Side-chain chemistry of a minibinder for a bacterial transcriptional regulator

How do you cover a greasy patch that is surrounded by charges? That is the problem posed by this site on a transcriptional regulator from Pseudomonadota. Its strands display aromatic and aliphatic side chains among arginines, lysines and acids, so a binder has to fit the nonpolar surface while accommodating polar groups that would otherwise sit in water.

The target sequence, which may be one domain of the protein: MAKSTINQAVRIFYDKAVLPDGGIVEMVIWQVPEPVPPTTHGLKYRLFYGKDGERIVGYDNERGKGDHRHFKSRETAYRFVSSEKLVADFLADVDKARGDA

The starting design, a 94-residue minibinder: GVENLSLEELKEKLVELIKRFPREIEKFSDGEIINFMEGLKELVGDKVFDDLFFAYISGKPPSPKTMKLLLKKLDENEEELREFVEFADELVNR

Predicted structure:
């Protein structure tokens, strides 16, 4: 199960929005005392955009997989730079997904 | 203890815990929330977890299709299910 250091996570960013088209965005970033392997940065995050019962955009770094990005049916490794760029990249993907609809 | 529960009893317990956890979210630390969510995702897989998560943030119950897929995943992972239910039951019922 979980390691003792994840129990000391502190939420440093949270936002949730229901978009006019019924889509939902939720973003959460935690600061953790030790990196979540295999990442080397000190954050744990889950950024989510979904609509009509389906996730369309996702960014997260789970233990074992590392930083990764979901865009529609694609899953790719994500090159983490900073929390600010992470949020900007996520929102750009959300805008792109909504523009393609 | 969960060591003596049948597979069917474990599945029923998990479904109950999944419903209760978000209703009682305020009593859990951020670390406990992360542990619950990552443990559940590992147990049921990305697709089922995402569907459960989307239902939760939408304020709606999971669809019957999602529930069928969930139960199928649990049938495939009895030992992992037992370990997660033990963790989650202790967390939720403390």
């Amino acid at each position: 199960m979980a390691k003792s250091t994840i129990n000391q996570a502190v939420r440093i960013f949270y936002d949730k929005a229901v978009l006019p088209d019924g889509g939902i965005v939720e973003m959460v970033i935690w600061q953790v005392p030790e990196p979540v392997p295999p990442t080397t940065h000190g954050l744990k995050y889950r950024l989510f955009y979904g609509k009509d019962g389906e996730r369309i955009v996702g960014y997260d770094n789970e233990r074992g997989k590392g930083d990764h990005r979901h865009f529609k049916s694609r899953e790719t490794a994500y090159r983490f730079v900073s929390s600010e760029k992470l949020v900007a990249d996520f929102l750009a993907d959300v805008d792109k997904a909504r523009g393609d609809a | 203890g969960v060591e003596n529960l049948s597979l069917e009893e474990l599945k029923e317990k998990l479904v109950e815990l999944i419903k209760r956890f978000p209703r009682e979210i305020e009593k859990f630390s951020d670390g406990e929330i992360i542990n619950f969510m990552e443990g559940l995702k590992e147990l049921v897989g990305d697709k089922v977890f995402d569907d459960l998560f989307f239902a939760y943030i939408s304020g709606k119950p999971p669809s019957p299709k999602t529930m069928k897929l969930l139960l199928k995943k649990l049938d495939e992972n009895e030992e992992e299910l037992r370990e997660f239910v033990e963790f989650a039951d202790e967390l939720v019922n403390r």

The binder meets the site mainly through helices 2 and 3. Structures and binding outcomes here all come from computation, with no experimental measurement behind them. Every mutation is in the binder, and each variant is compared with its parent, the best design up to that point.

1. Q: What does F53Y, which adds a hydroxyl to a ring on helix 3, do? A: It is predicted to improve binding. Phe53 rests against the target's strand residues Arg46 and Phe48. Tyr53 keeps that packing and adds a hydrogen bond to the target's Glu26, so the gain probably comes from reaching a polar partner without giving up the ring's fit. The mutation is carried forward.

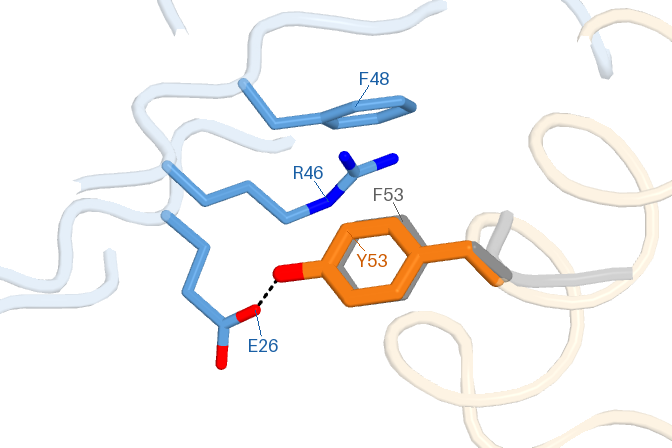
F53Y, with the old side chain in gray, the new one in orange and target residues Glu26, Arg46 and Phe48 in blue. Dashes in these pictures mark polar contacts in a single prediction; the discussion ignores those that don't recur across predictions.

2. Q: How does F84D, an aromatic-to-acid swap on helix 5, fare? A: It ranks about level with the parent, which stays. Phe84 has no consistent target contact in the parent, while Asp84 touches the target's Met1. Tolerance of such a different side chain suggests that this position contributes little to the interface.

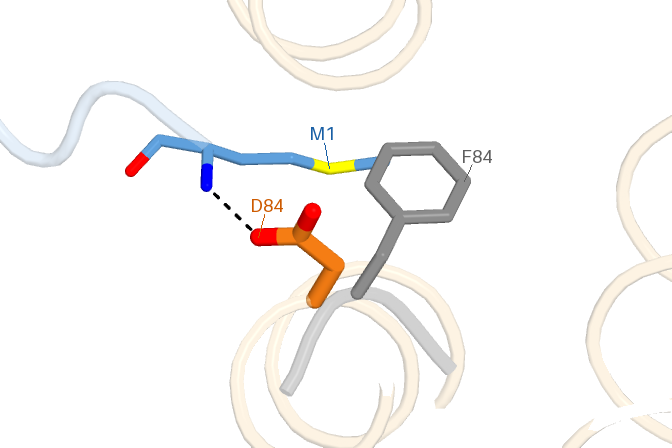
F84D beside the target's Met1.

3. Q: What happens when N35D turns an amide on helix 2 into an acid? A: Predicted binding is essentially unchanged, and the mutation is not kept. Asn35 hydrogen-bonds to the target's Asn7, whereas Asp35 leans on neighboring Ile6 in the same target helix. Either the hydrogen bond is worth little or the new contact makes up for it.

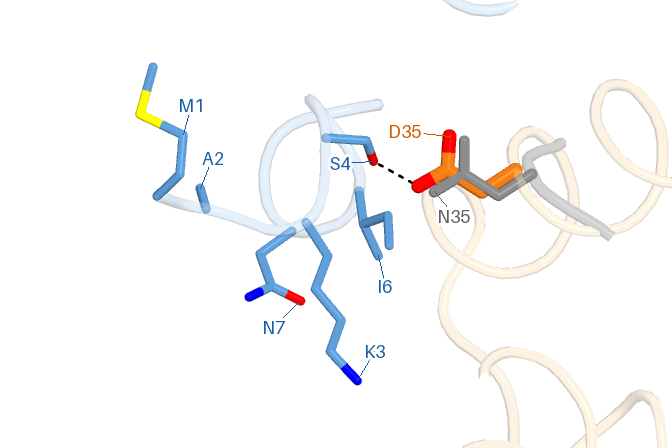
N35D with the target's N-terminal residues, including Ile6 and Asn7.

4. Q: What about I34Y, one position earlier on helix 2? A: This variant is predicted to bind worse. Ile34 nestles against the target's Ile6, Trp30 and Lys44, a good setting for a compact hydrocarbon. With tyrosine, the binder cannot be placed reliably, so there are no new contacts to interpret. The larger ring may simply not fit.

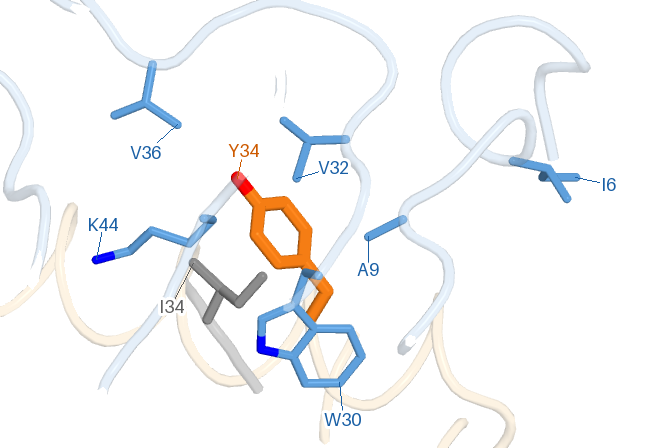
I34Y among target residues including Ile6, Trp30 and Lys44.

5. Q: What comes of reversing a charge on helix 3 with D51R? A: It is predicted to boost binding greatly. Asp51 only grazes the target's Gly53, but Arg51 forms a salt bridge with the target's Glu54. The binder's Tyr53 also gains a hydrogen bond to the target's Arg46. A long, positive side chain plausibly suits the nearby glutamate much better than a short acid does. This variant becomes the parent.

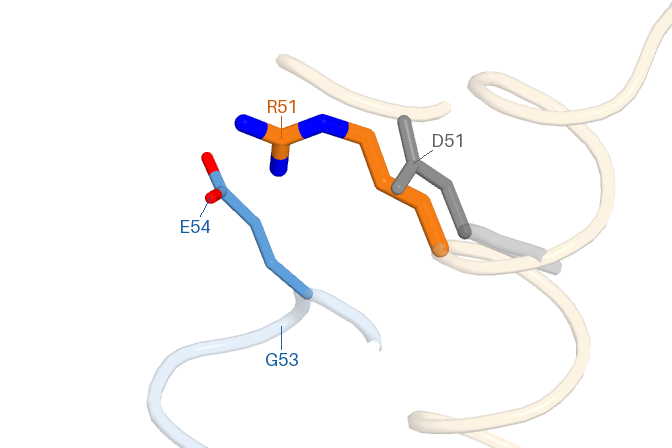
D51R with the target's Gly53 and Glu54.

6. Q: Does trimming an acid from helix 3 with D46A change anything? A: The ranking hardly moves, so the parent stays. Asp46 lies near the target's Glu62, another negative charge, and Ala46 makes no lasting contact. Removing a like-charge pair looks helpful on paper, but water may already screen this one.

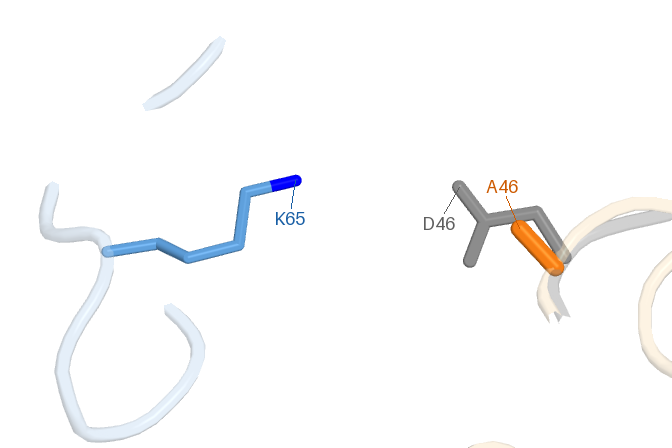
D46A with the target's Lys65.

7. Q: How do N35L and Y53W do together? A: The pair is expected to make a weaker binder. Leu35 trades the hydrogen bond to the target's Asn7 for contact with its Ile6. Trp53 still hydrogen-bonds to the target's Glu26, but loses tyrosine's bond to Arg46 and its packing against Arg46 and Phe48. Those losses are a plausible cause, although neither mutation is tested alone.

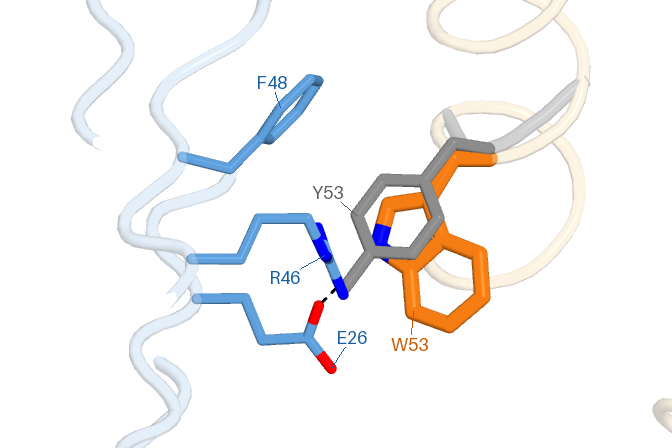
Y53W with the target's Glu26, Arg46 and Phe48.

8. Q: What if G31F and I34Y place aromatic rings a turn apart on helix 2? A: The variant ranks far lower. In the parent, Gly31 skims the target's Ile6, Asn7 and Ala9, while Ile34 sits against its Ile6, Trp30 and Lys44. The variant yields no trustworthy model of the complex. Crowding is a reasonable guess, since glycine lets a helix approach more closely than phenylalanine would.

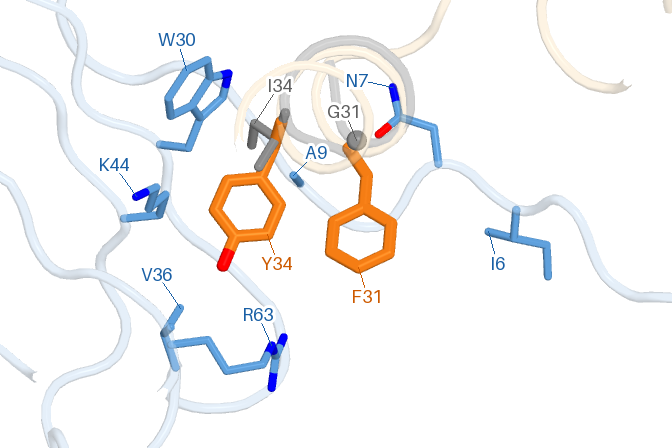
G31F and I34Y with target residues including Ile6, Asn7, Ala9, Trp30 and Lys44.

9. Q: What is the effect of F54L with I57F, which shifts a ring along helix 3? A: Together they are predicted to impair binding severely. Leu54 keeps most of Phe54's target neighbors, including Ile24 and Phe48, but exchanges Lys51 for Glu54. Phe57 touches the target's Lys16, Ile24 and Glu26, losing Ile57's contact with Phe48 and its backbone hydrogen bond to Lys16. The binder's Tyr53 also loses its bond to the target's Arg46. Both replacements are hydrophobic, so shape seems to matter, though the blame cannot be divided.

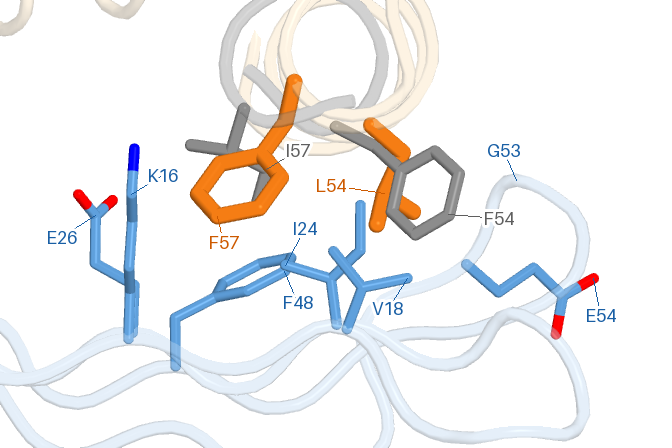
F54L and I57F with target residues including Lys16, Ile24, Glu26 and Phe48.

10. Q: Where does D30M, a nonpolar replacement on helix 2, land? A: It is predicted to bind much worse. Asp30 forms a salt bridge with the target's Arg11 and a hydrogen bond with its Trp30, packing against both. Met30 retains only the packing against Trp30, and the bond from binder Tyr53 to target Arg46 disappears too. This spot appears to need polar pairing that methionine cannot offer.

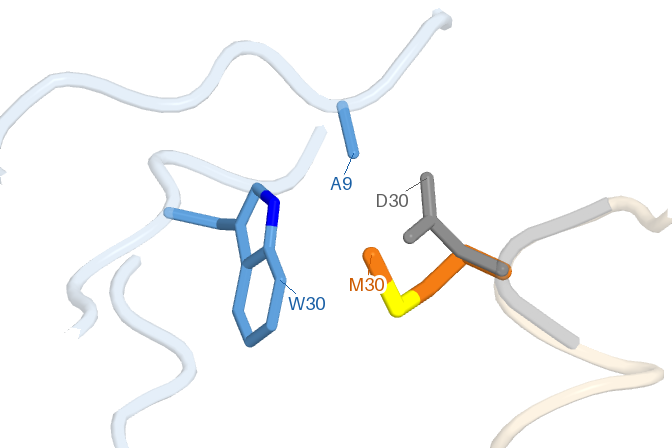
D30M with the target's Ala9 and Trp30, the old binder superimposed on the new pose.

11. Q: What happens when Y53M replaces the ring with a flexible chain? A: The mutation is predicted to diminish binding. Met53 still lies against the target's Arg46 and Phe48, but tyrosine's hydrogen bonds to Glu26 and Arg46 are gone. Extra packing elsewhere in the interface apparently does not compensate. As with phenylalanine, the comparison points to the value of the hydroxyl.

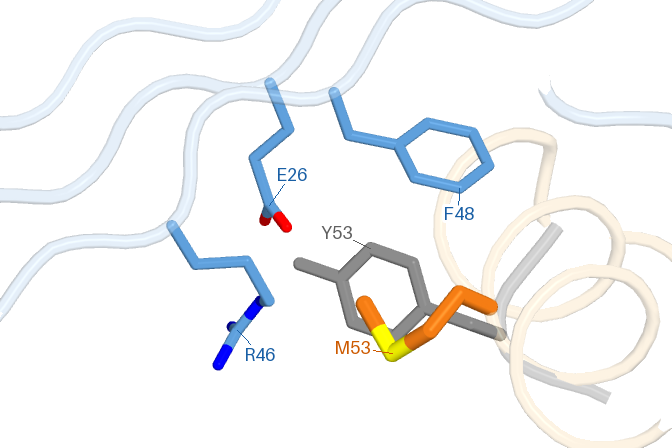
Y53M beside the target's Glu26, Arg46 and Phe48.

12. Q: How does neutralizing an acid on helix 3 with D50Q play out? A: The variant is expected to bind about as well as the parent and is not adopted. Gln50 preserves Asp50's packing against the target's Phe48 and Arg55 but gives up the salt bridge to Arg55. The binder's Asp46 pairs with that arginine instead, which may cushion the loss.

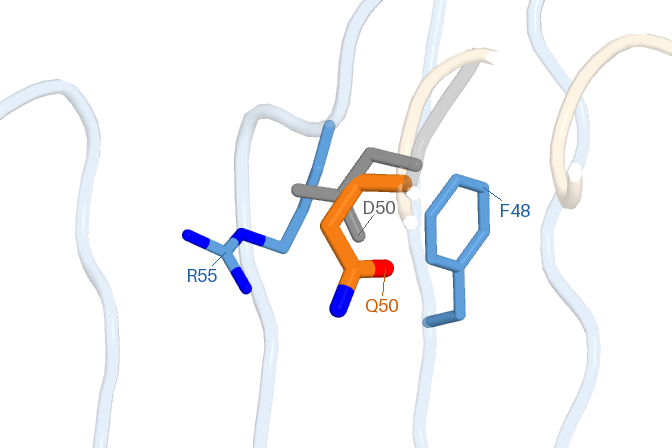
D50Q with the target's Phe48 and Arg55.

13. Q: And D50R, which makes the same position positive? A: It is expected to be a far weaker binder. Its placement on the target is too uncertain to read contacts from. Since Asp50 pairs with the target's Arg55 and neutral glutamine is tolerated, repulsion between arginines, or the added bulk, is a likelier cause than the missing salt bridge alone.

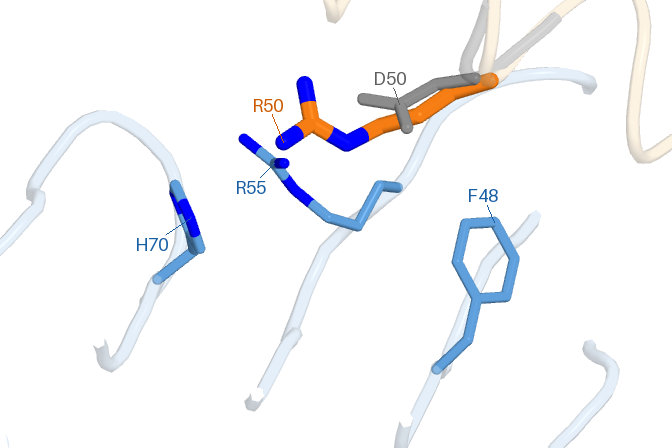
D50R with the target's Phe48, Arg55 and His70, the variant superimposed on the parent's pose.

14. Q: What do D30E and M37F, both on helix 2, do in combination? A: They are predicted to improve binding by a large margin. Glu30 keeps the hydrogen bond to the target's Trp30 and the packing against Arg11 and Trp30, and now reaches Ala9, though the Arg11 salt bridge is lost. Phe37, like Met37, only brushes the target's Arg46. The binder's Tyr53 and Ile57 both gain packing against the target's Glu26. The overall fit may be snugger, but the contacts do not show which mutation is responsible. Both pass into the new parent.

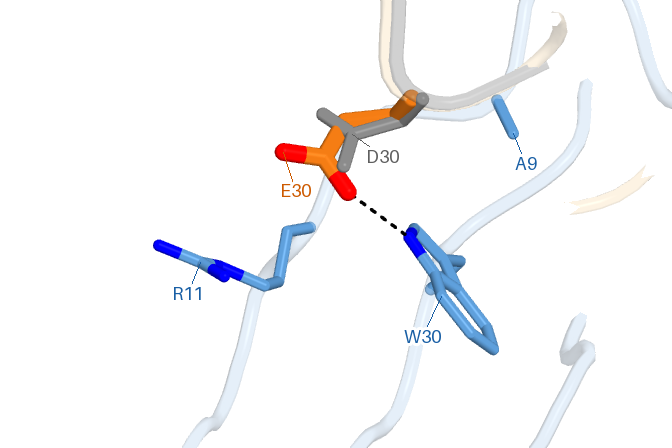
D30E with the target's Ala9, Arg11 and Trp30.

15. Q: What follows from adding adjacent acids to helix 2 with I34E and N35E? A: This variant ranks far below the parent. Glu34 keeps isoleucine's neighbors and even forms salt bridges with the target's Lys44 and Arg46. Glu35 touches the target's Ser4 and loses the hydrogen bond to Asn7. An acid at position 35 is tolerated in N35D, so suspicion falls on Glu34, where stripping water from a charge may cost more than the salt bridges repay.

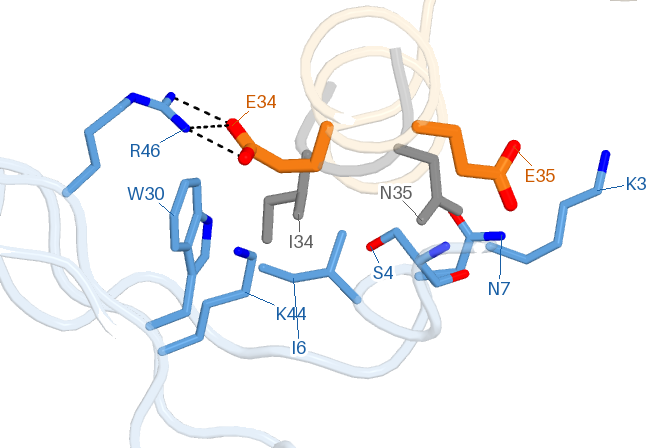
I34E and N35E with target residues including Ser4, Asn7, Trp30, Lys44 and Arg46.

16. Q: How about I34W together with E38N, a turn further along? A: The combination is predicted to diminish binding sharply. Trp34 touches the same target residues as Ile34, but the binder's Glu30 no longer packs against the target's Trp30. Glu38's salt bridges to the target's Lys44 and Arg63 give way to Asn38's faint contact with Glu62 and Arg63. Added bulk, lost charge pairing or both could be at work.

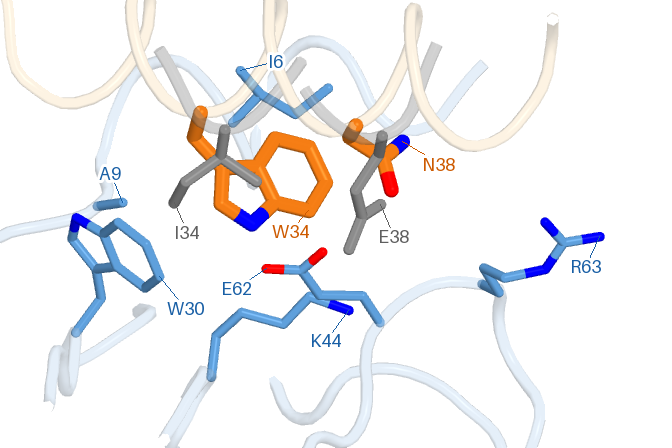
I34W and E38N with target residues including Ile6, Trp30, Lys44 and Arg63.

17. Q: What results from E30T on helix 2 plus D46E on helix 3? A: The variant is predicted to bind far worse. Thr30 still touches the target's Ala9 and Trp30 but loses the Arg11 contact and the Trp30 hydrogen bond. Glu46 gains a salt bridge to the target's Arg55 and a hydrogen bond to His70, while swapping one nearby target acid, Glu62, for another, Glu75. Binder Tyr53 also loses its bond to target Arg46. The resemblance to D30M implicates position 30, without isolating it.

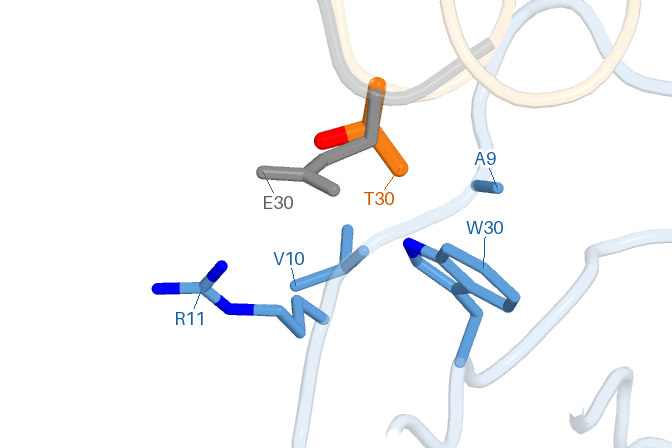
E30T with the target's Ala9, Val10, Arg11 and Trp30.

18. Q: What does Y53N, a small polar replacement for the tyrosine, do? A: It ranks much lower. Asn53 maintains the hydrogen bond to the target's Glu26 but loses the one to Arg46, along with all of the ring's packing. The binder's Phe54 and Ile57 lose contact with the target's Phe48, and Ile57's backbone bond to Lys16 goes as well. The ring seems to help seat this whole stretch of helix 3.

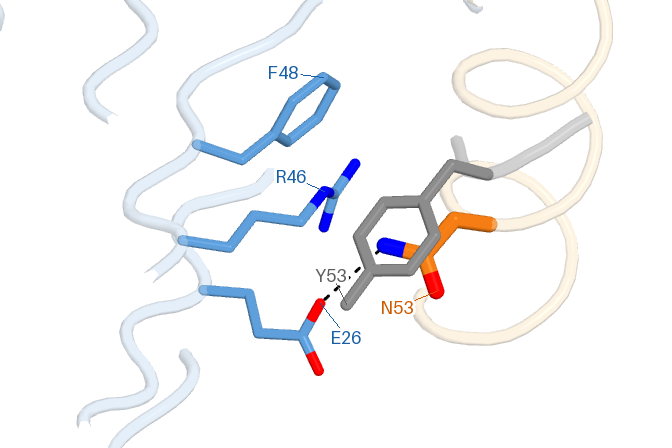
Y53N with the target's Glu26, Arg46 and Phe48.

The best design overall is variant 14, which carries D30E, M37F, D51R and F53Y. It is predicted to bind far better than the starting design, and its interface is modelled with confidence.

Its sequence: GVENLSLEELKEKLVELIKRFPREIEKFSEGEIINFFEGLKELVGDKVFDRLYFAYISGKPPSPKTMKLLLKKLDENEEELREFVEFADELVNR

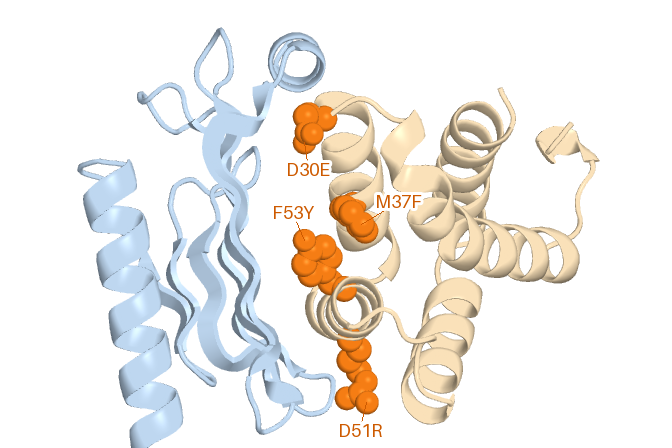
The final complex, with the target in pale blue, the binder in pale orange and the side chains that differ from the start as orange spheres.

So what does this target want from a binder? On helix 3, the predictions favor tyrosine at position 53, combining a ring that covers the target's Arg46 and Phe48 with hydrogen bonds to Glu26 and Arg46. Beside it, they favor Phe54 and Ile57 over the target's Ile24 and Phe48. Charges do best when matched to their neighbors: arginine at 51 for the target's Glu54, and an acid or neutral amide at 50 for its Arg55.

On helix 2, the predictions favor an acid at position 30 that touches the target's Arg11 and hydrogen-bonds to its Trp30, with Glu30 plus Phe37 the best combination tried. Compact, nonpolar Ile34 outranks every variant that replaces it. The best design also keeps Glu38 paired with the target's Lys44 and Arg63, though its contribution is never isolated. Binder positions 35, 46 and 84 look more forgiving.

The changes to avoid, on these predictions, are large rings around positions 31 and 34, a charge at 34, arginine at 50, reshuffled hydrophobic shapes at 54 and 57, and replacements at 30 or 53 that keep only the packing or only a hydrogen bond. Several of these warnings rest on paired mutations, so they are less certain than those from single changes.